# Shaping a nanobody against the enamine deaminase RidA

The target is RidA from an unclassified Chloroflexota bacterium, possibly a single domain of the protein: MPDRQLYSTRTKWEFQIGYSRAVRDGEHVRLAGTAGLDDNGAPVPGGAAAQMRRAFEIAERALKEVGARFEDVVMTRIYVKDATDIMDVSVVHGEVFRDIRPATTIVQAGFVDPGILVEIEMEALVRH

The starting binder is a nanobody (VHH) of 125 residues: QVQLQESGGGLVQAGGSLRLSCAASGRLSGVAAVGWFRQAPGKEREFVAAILTIDDKTKYVDSVKGRFTISRDNSKNTVYLEMNSLKPEDTAVYYCGALEYRFRGNRITILGLYWGQGTQVTVSS

Predicted complex (target, then binder):
């Protein structure tokens, strides 16, 4: 069934603002911006690399819930707070995507929560 | 192409000090983040410290703050890591890395990522 699948972590903001963590529409998957947060919504300790690895854990779960996997990812967008973290987050991105090689954009950006150092968006194309 | 050569590793007792050097040869066409990563056996490569060539801003992993200092000598094209109050947990192969990039506004384009061969640091108790 070529239907729209919505994935939610069931936070109150998702329902109040009307947004989803991930949306699948046919073959196309979009992941909303994902930060490396613990179960209480706080940034994990250990700096930008730890936050990015946590963000990938959350993203992988969201992809799986809509029938996708990292191998299906065609685009990543990395938002990074401080230029001193660019190399570290690029290395972490390579740990997952070295062989997948999505189109990748990196943007230096501020975050409302000052503890967030990195945030990731993804697009995937599921071909079956 | 840019080549990186580390030096200054060795065996040292806990509480001791070492200074690592990373000499670059070749030309970077953009700006860079130059830094140190370390890898203990069976573990992933871990970020230690970085310095930006554009403004000399630095970043450290929390476990080394106050003990390690990264600096550079632009005239010698060399980046240093001064390691003080060394602990057995600091034992690893230390790699110098350089990420060459360009930016336009807030958009960043990676031009290259270069690694040295690594230098062993062993801290005995």
């Amino acid at each position: 069934m070529p239907d729209r699948q919505l994935y939610s972590t069931r936070t109150k903001w998702e329902f109040q603002i009307g947004y989803s963590r991930a949306v699948r529409d046919g073959e196309h998957v979009r992941l909303a911006g994902t930060a490396g947060l613990d179960d209480n919504g706080a940034p994990v300790p250990g700096g930008a690399a730890a936050q990015m690895r946590r963000a990938f854990e959350i993203a992988e779960r969201a992809l799986k819930e809509v029938g996708a996997r990292f191998e299906d990812v065609v685009m990543t967008r990395i938002y990074v707070k401080d230029a001193t973290d660019i190399m570290d987050v690029s290395v972490v991105h390579g740990e997952v995507f070295r062989d997948i090689r999505p189109a990748t954009t990196i943007v230096q950006a501020g975050f409302v929560d000052p503890g967030i150092l990195v945030e990731i968006e993804m697009e995937a194309l599921v071909r079956h | 192409q840019v080549q990186l050569q580390e030096s200054g590793g060795g065996l040292v007792q806990a509480g001791g000090s070492l200074r690592l050097s990373c000499a670059a040869s070749g030309r970077l066409s953009g700006v860079a983040a130059v830094g140190w990563f370390r890898q203990a056996p069976g573990k992933e490569r871990e970020f230690v410290a970085a310095i930006l060539t554009i403004d000399d801003k630095t970043k450290y992993v929390d476990s080394v703050k106050g003990r390690f200092t990264i600096s550079r000598d632009n005239s010698k094209n060399t980046v240093y890591l001064e390691m003080n109050s060394l602990k057995p947990e600091d034992t690893a192969v230390y790699y110098c890395g350089a990420l060459e990039y360009r930016f336009r506004g807030n958009r960043i384009t990676i031009l290259g990522l270069y690694w040295g061969q690594g230098t062993q640091v062993t801290v005995s108790s």

Numbering runs sequentially along each chain and follows no antibody scheme. All structures and outcomes here are computed from models of the interface, and none is measured.

The site on the target includes loop residue D82, a helical stretch from A83 to E95, the strand from T105 to Q108, and R53 on another helix. At the start, the binder's framework residues F37, F47 and W115 rest on the helical stretch, while its E44 pairs with the target's R53. CDR2 meets the beginning of that stretch. CDR3 covers the target's I86 and M87 and forms backbone hydrogen bonds with the strand.

Each step makes one swap in the working design, the best so far, and is compared with it.

## 1. L52M

The CDR2 swap L52M is predicted to impair binding. Methionine lies against the target's A83 and T84 just as leucine does, but two contacts fade elsewhere: binder N106 with target Q108, and binder L113 with target M87. The more flexible side chain may seat the nanobody less firmly. L52 stays.

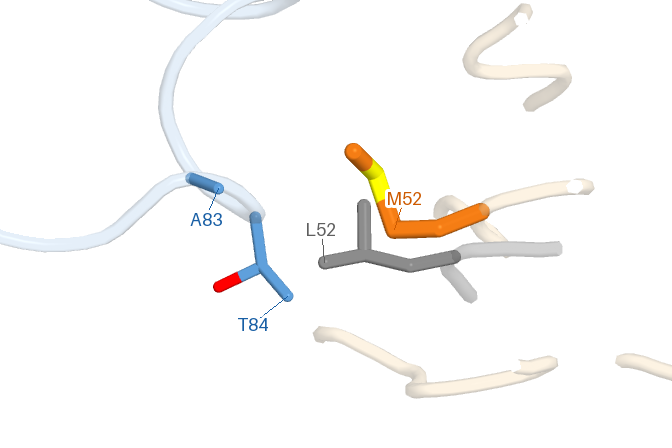
L52M beside the target's A83 and T84, with the old side chain in gray, the new one in orange and target residues in blue. In every panel, a dashed line is a polar contact in that particular model; the discussion ignores those that don't recur across predictions.

## 2. A33T

In CDR1, A33T is predicted to destabilize the complex. Alanine only grazes the target's M87, whereas threonine packs against it, and the binder's K57 gains contact with target T84. However, the binder's L113 loses M87. A branched side chain here may disturb the fit around that methionine, so alanine is retained.

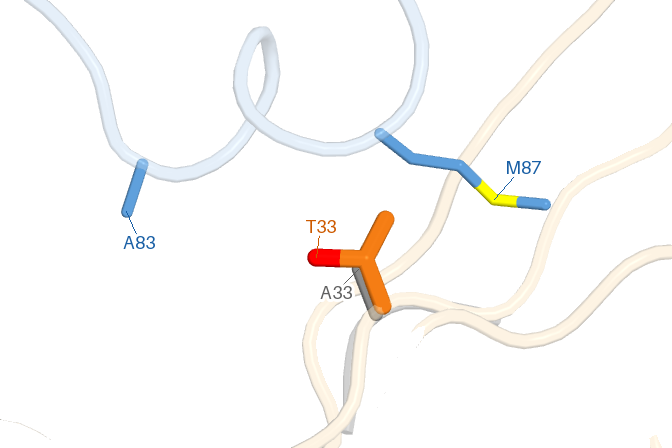
A33T with the target's A83 and M87.

## 3. A33E

A33E, at the same position, is predicted to improve binding. Where alanine hardly reaches the target, glutamate packs against T84 and M87 and hydrogen-bonds to the M87 backbone. The binder's F37 also gains contact with target D88, and its K57 touches target T84 and forms a salt bridge with D82.

Glutamate plausibly fits because its methylene groups offer packing surface while its carboxylate can accept a hydrogen bond from a backbone NH. E33 joins the working design.

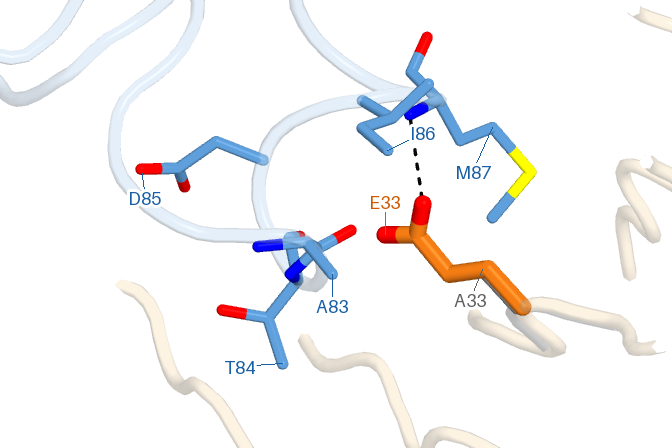
A33E with the target's A83 through M87.

## 4. I108K

The CDR3 swap I108K is predicted to impair binding severely. Isoleucine contacts the target's I86, I106 and Q108, and its backbone hydrogen-bonds to that of I106. With lysine, no reliable bound arrangement emerges. A likely reason is the cost of burying a charge between two target isoleucines. I108 stays.

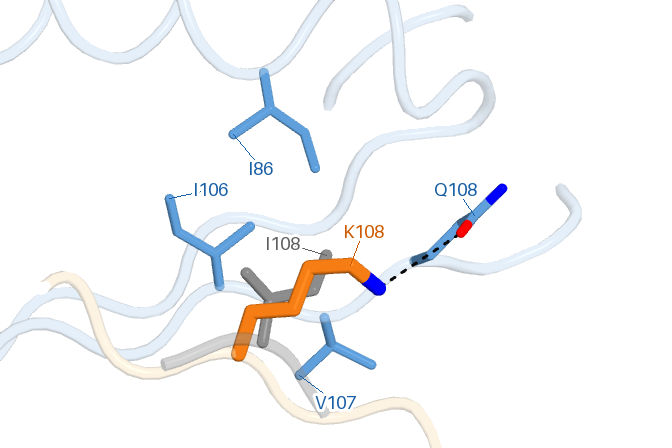
I108K with the target's I86, I106, V107 and Q108.

## 5. E33V

With E33V, the complex is predicted to be less stable. Valine still touches the target's T84 but gives up both the packing and the hydrogen bond with M87, and the binder's F37 loses target V91. New contacts from binder F103 to target Q108 and binder R107 to target T105 apparently do not compensate. Glutamate remains.

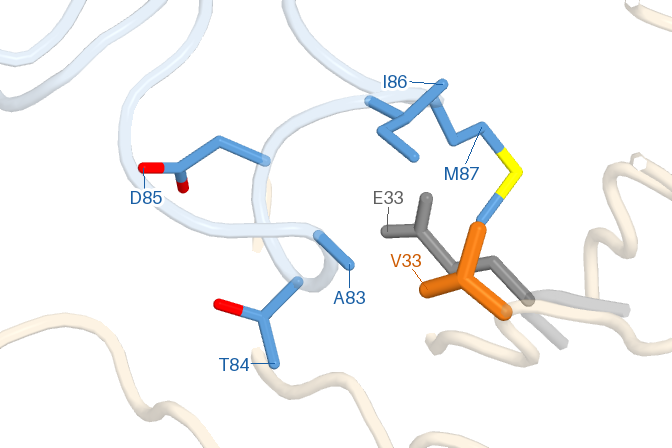
E33V with target residues A83 to M87.

## 6. G97N

G97N, at the base of CDR3, is predicted to destabilize the complex greatly. Glycine only brushes the target's M87, and the asparagine variant cannot be placed on the target with confidence. Glycine may leave room for the methionine or allow a backbone shape the loop needs, though the contacts cannot settle this. G97 is kept.

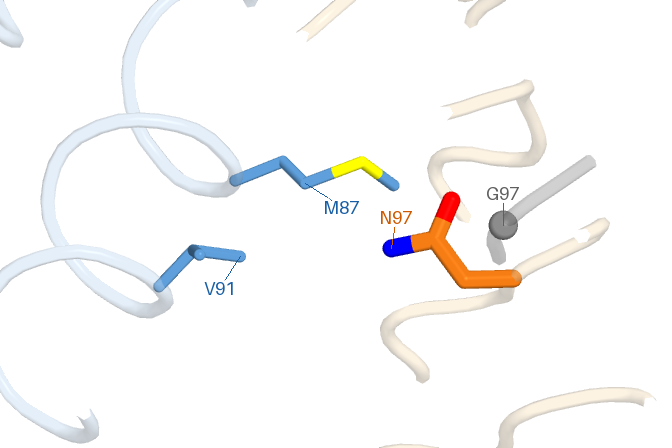
G97N with the target's M87 and V91.

## 7. E33S

Predicted binding weakens with E33S. Serine scarcely meets the target's M87, and glutamate's packing and hydrogen bond are gone. So are the contact of binder F37 with target D88 and the salt bridge of binder K57 with target D82. Serine can form hydrogen bonds but is probably too short to make this one. E33 stays.

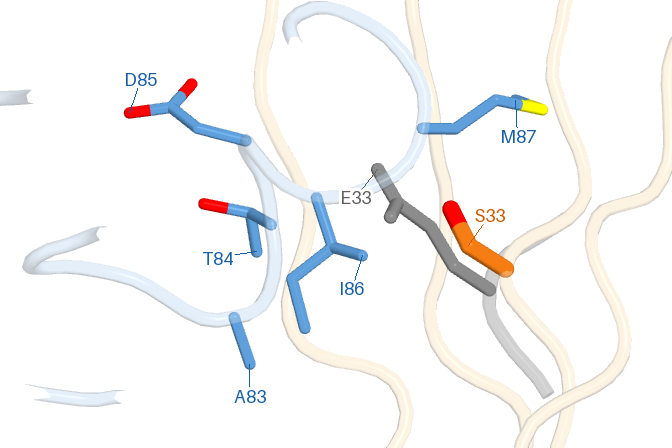
E33S alongside the target's A83 through M87.

## 8. E33L

E33L is predicted to impair binding sharply. The model finds no dependable placement for this variant, so there are no new contacts to compare with glutamate's hold on the target's T84 and M87. Leucine offers bulk, but its forked, nonpolar end may crowd the helix and cannot accept a hydrogen bond. The swap is dropped.

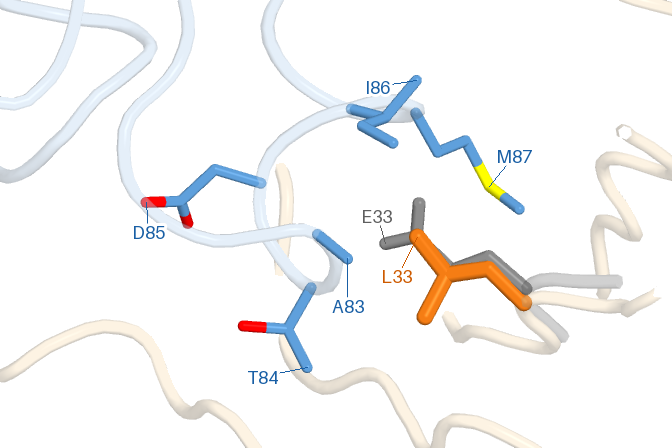
E33L and the target stretch from A83 to M87.

## 9. Y101M

The CDR3 swap Y101M leaves predicted binding about the same. Methionine takes over tyrosine's packing against the target's I86. Binder K59 picks up a salt bridge with target D82, and binder I108 a contact with target V107, without a clear net benefit. Nonpolar contact seems to matter more here than the ring or hydroxyl. The working design keeps Y101.

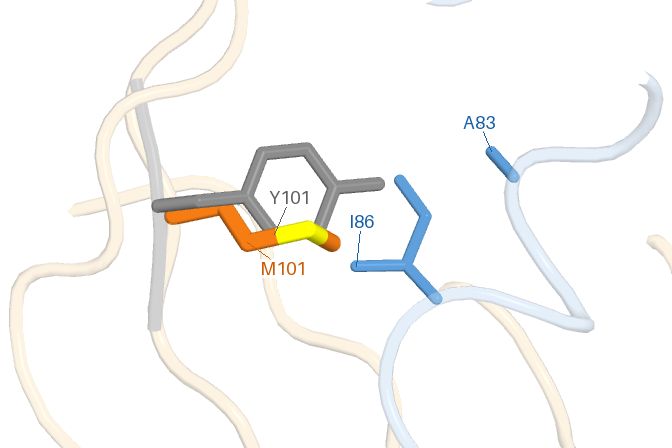
Y101M with the target's A83 and I86.

## 10. E33D

E33D is predicted to destabilize the complex. Aspartate keeps the charge but is one methylene shorter, and it makes only glancing contact with the target's M87, with no backbone hydrogen bond. Binder K57 loses its salt bridge with target D82, and binder L113 loses M87. Charge alone appears insufficient without the reach to position it, and E33 is retained.

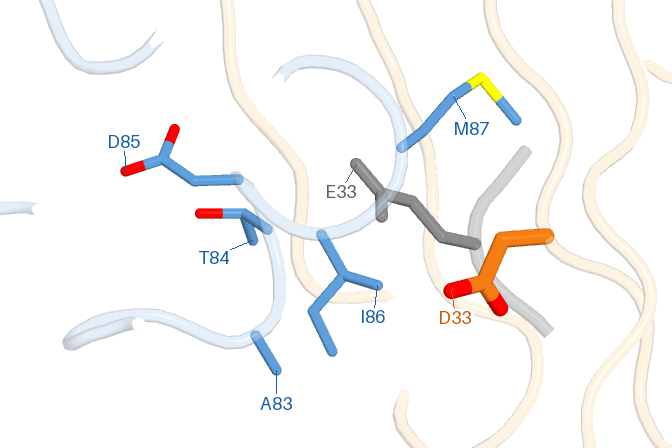
E33D next to target residues A83 to M87.

## 11. I110F

In CDR3, I110F is predicted to impair binding. Isoleucine packs against the target's I106, while phenylalanine contacts S90 instead. The larger ring may not fit beside the strand, and a small polar serine is probably a poorer partner than a hydrophobic isoleucine. I110 stays.

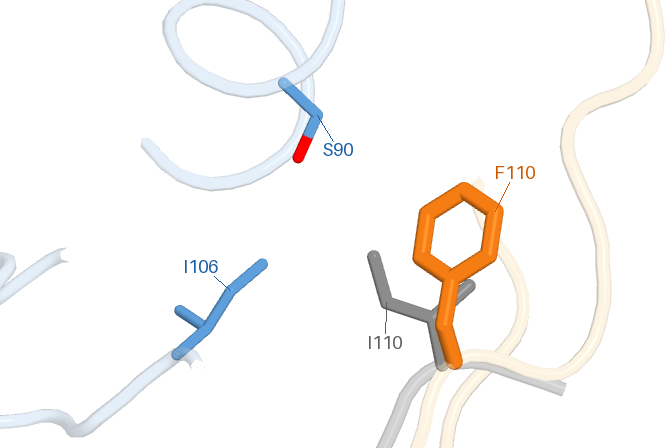
I110F with the target's S90 and I106.

## 12. F103R

F103R, also in CDR3, is predicted to stabilize the complex. Phenylalanine has no consistent contact with the target, whereas arginine hydrogen-bonds to its Q108. A long side chain tipped with hydrogen-bond donors suits a glutamine partner, and this added link probably explains the gain. The working design now carries A33E+F103R.

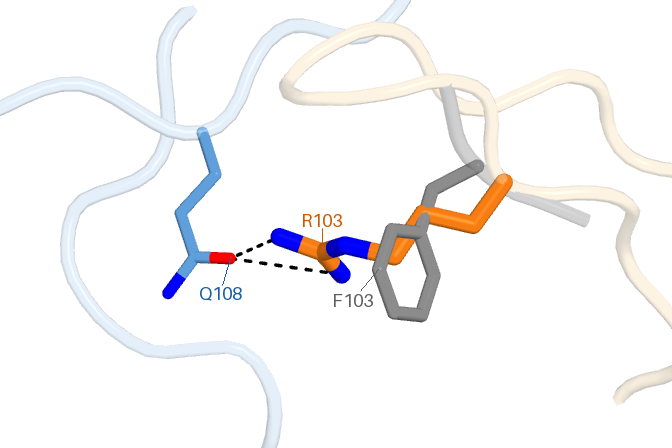
F103R with the target's Q108.

## 13. R107I

Predicted binding is essentially unchanged by R107I in CDR3. Arginine rests on the target's T105, and isoleucine rests on V107 instead. One contact along the strand replaces another, suggesting that the positive charge is not critical. R107 is kept.

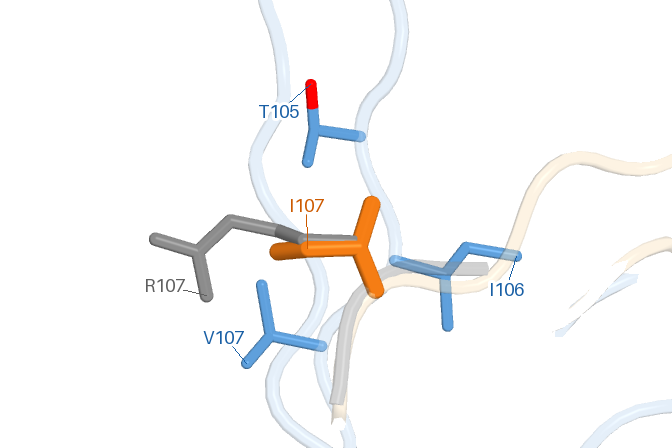
R107I with the target's T105, I106 and V107.

## 14. S29D

The CDR1 swap S29D has no clear effect on the predicted stability of the complex. Neither serine nor aspartate makes lasting contact with the target, so the added charge has no evident partner. The working design retains S29.

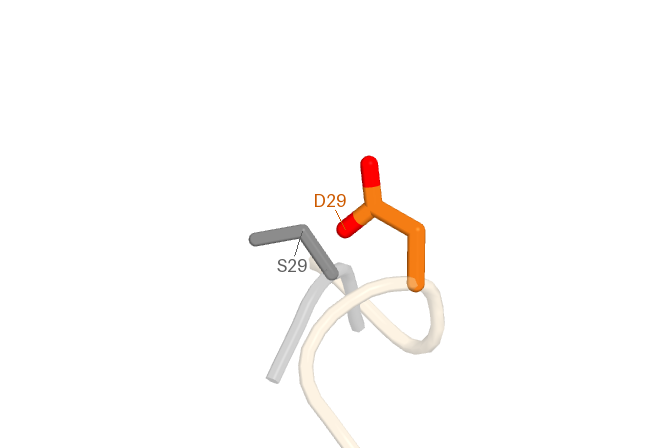
S29D, with no target residue near enough to be drawn.

## 15. K59R

In CDR2, K59R is predicted to impair binding substantially. Lysine forms salt bridges with the target's D82 and D85 and packs against T84. Arginine keeps the T84 contact and adds a hydrogen bond to its backbone, but trades both salt bridges for one with D88. Lysine's compact charged tip seems better suited to the D82 and D85 pair, so even a swap that preserves charge can be costly. K59 stays.

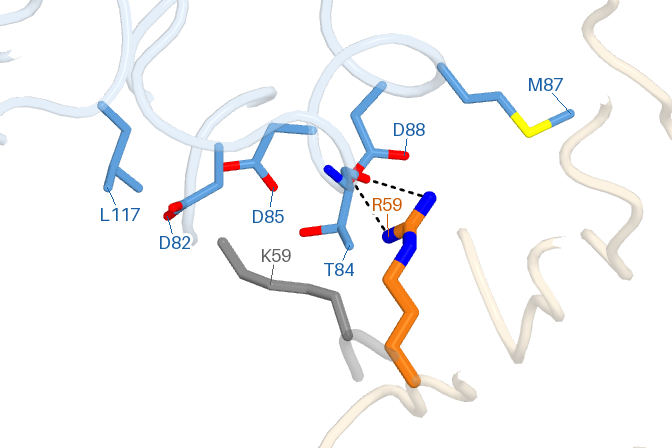
K59R with the target's D82, T84, D85, M87, D88 and L117.

## 16. L52K

L52K is predicted to destabilize the complex markedly. Lysine gives up leucine's packing on the target's A83 and hardly touches T84. The binder's E33 loses its contact with T84 and its hydrogen bond to M87, and its L113 also loses M87. Despite the target's nearby aspartates, this spot appears to call for nonpolar packing. Leucine is retained.

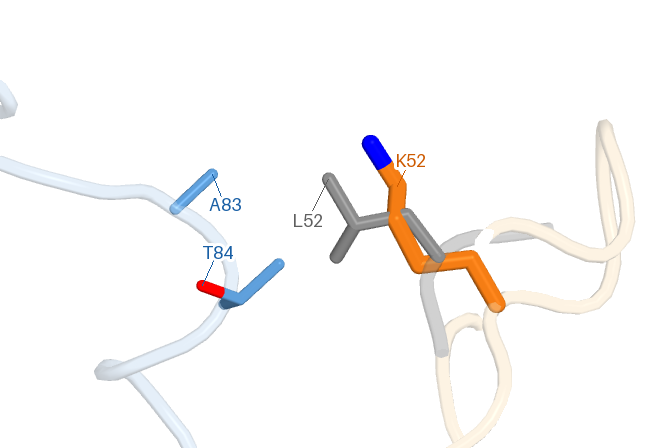
L52K with the target's A83 and T84.

## 17. L52F

With L52F, binding is predicted to weaken. Phenylalanine touches the target's T84 but loses A83. Binder residues E33 and K57 both lose T84, and E33 no longer hydrogen-bonds to target M87, while binder E44 gains packing against target R53. The ring is hydrophobic, but its shape probably disrupts the neighboring contacts. L52 stays.

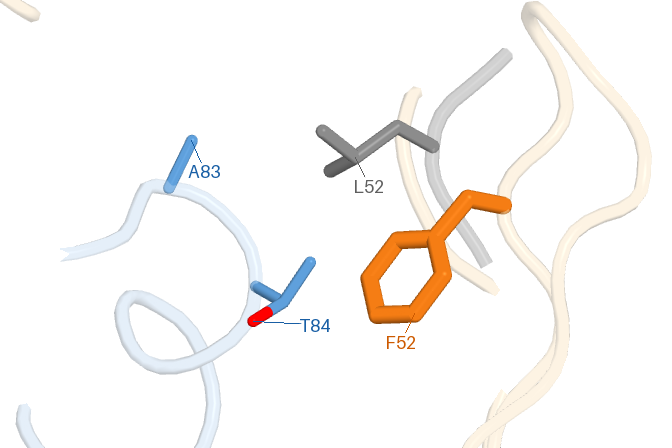
L52F beside the target's A83 and T84.

## What this target wants from a binder

The best design overall carries A33E+F103R: QVQLQESGGGLVQAGGSLRLSCAASGRLSGVAEVGWFRQAPGKEREFVAAILTIDDKTKYVDSVKGRFTISRDNSKNTVYLEMNSLKPEDTAVYYCGALEYRRRGNRITILGLYWGQGTQVTVSS

It is predicted to bind far better than the starting nanobody, and its interface is modelled with confidence.

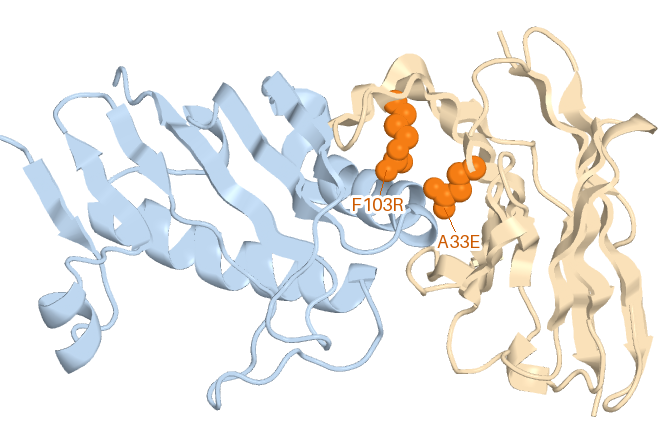
The whole final complex, with the target in pale blue, the binder in pale orange and the side chains changed from the start as orange spheres.

The predictions favor a hydrophobic center over the target's I86, M87, V91 and I106. The binder supplies it with I108 and I110, along with F37, L99, L113 and W115, four residues whose roles are inferred from contacts alone. Backbone hydrogen bonds from binder N106 and I108 tie CDR3 to the target's strand.

Around that center, the models favor side chains of particular length and shape. Binder position 33 does best with glutamate, which reaches the target's M87 backbone. Position 52 prefers leucine against the target's A83 and T84, position 59 lysine between its D82 and D85, and position 103 arginine directed at its Q108. Binder positions 29, 101 and 107 each tolerate the one alternative tried.

The predictions argue against lysine at binder positions 52 and 108, aromatic rings at 52 and 110, methionine at 52, asparagine in place of G97, and shorter or purely nonpolar substitutes for E33. Matching charge is not enough either: aspartate at 33 and arginine at 59 both lose contacts that this target appears to reward.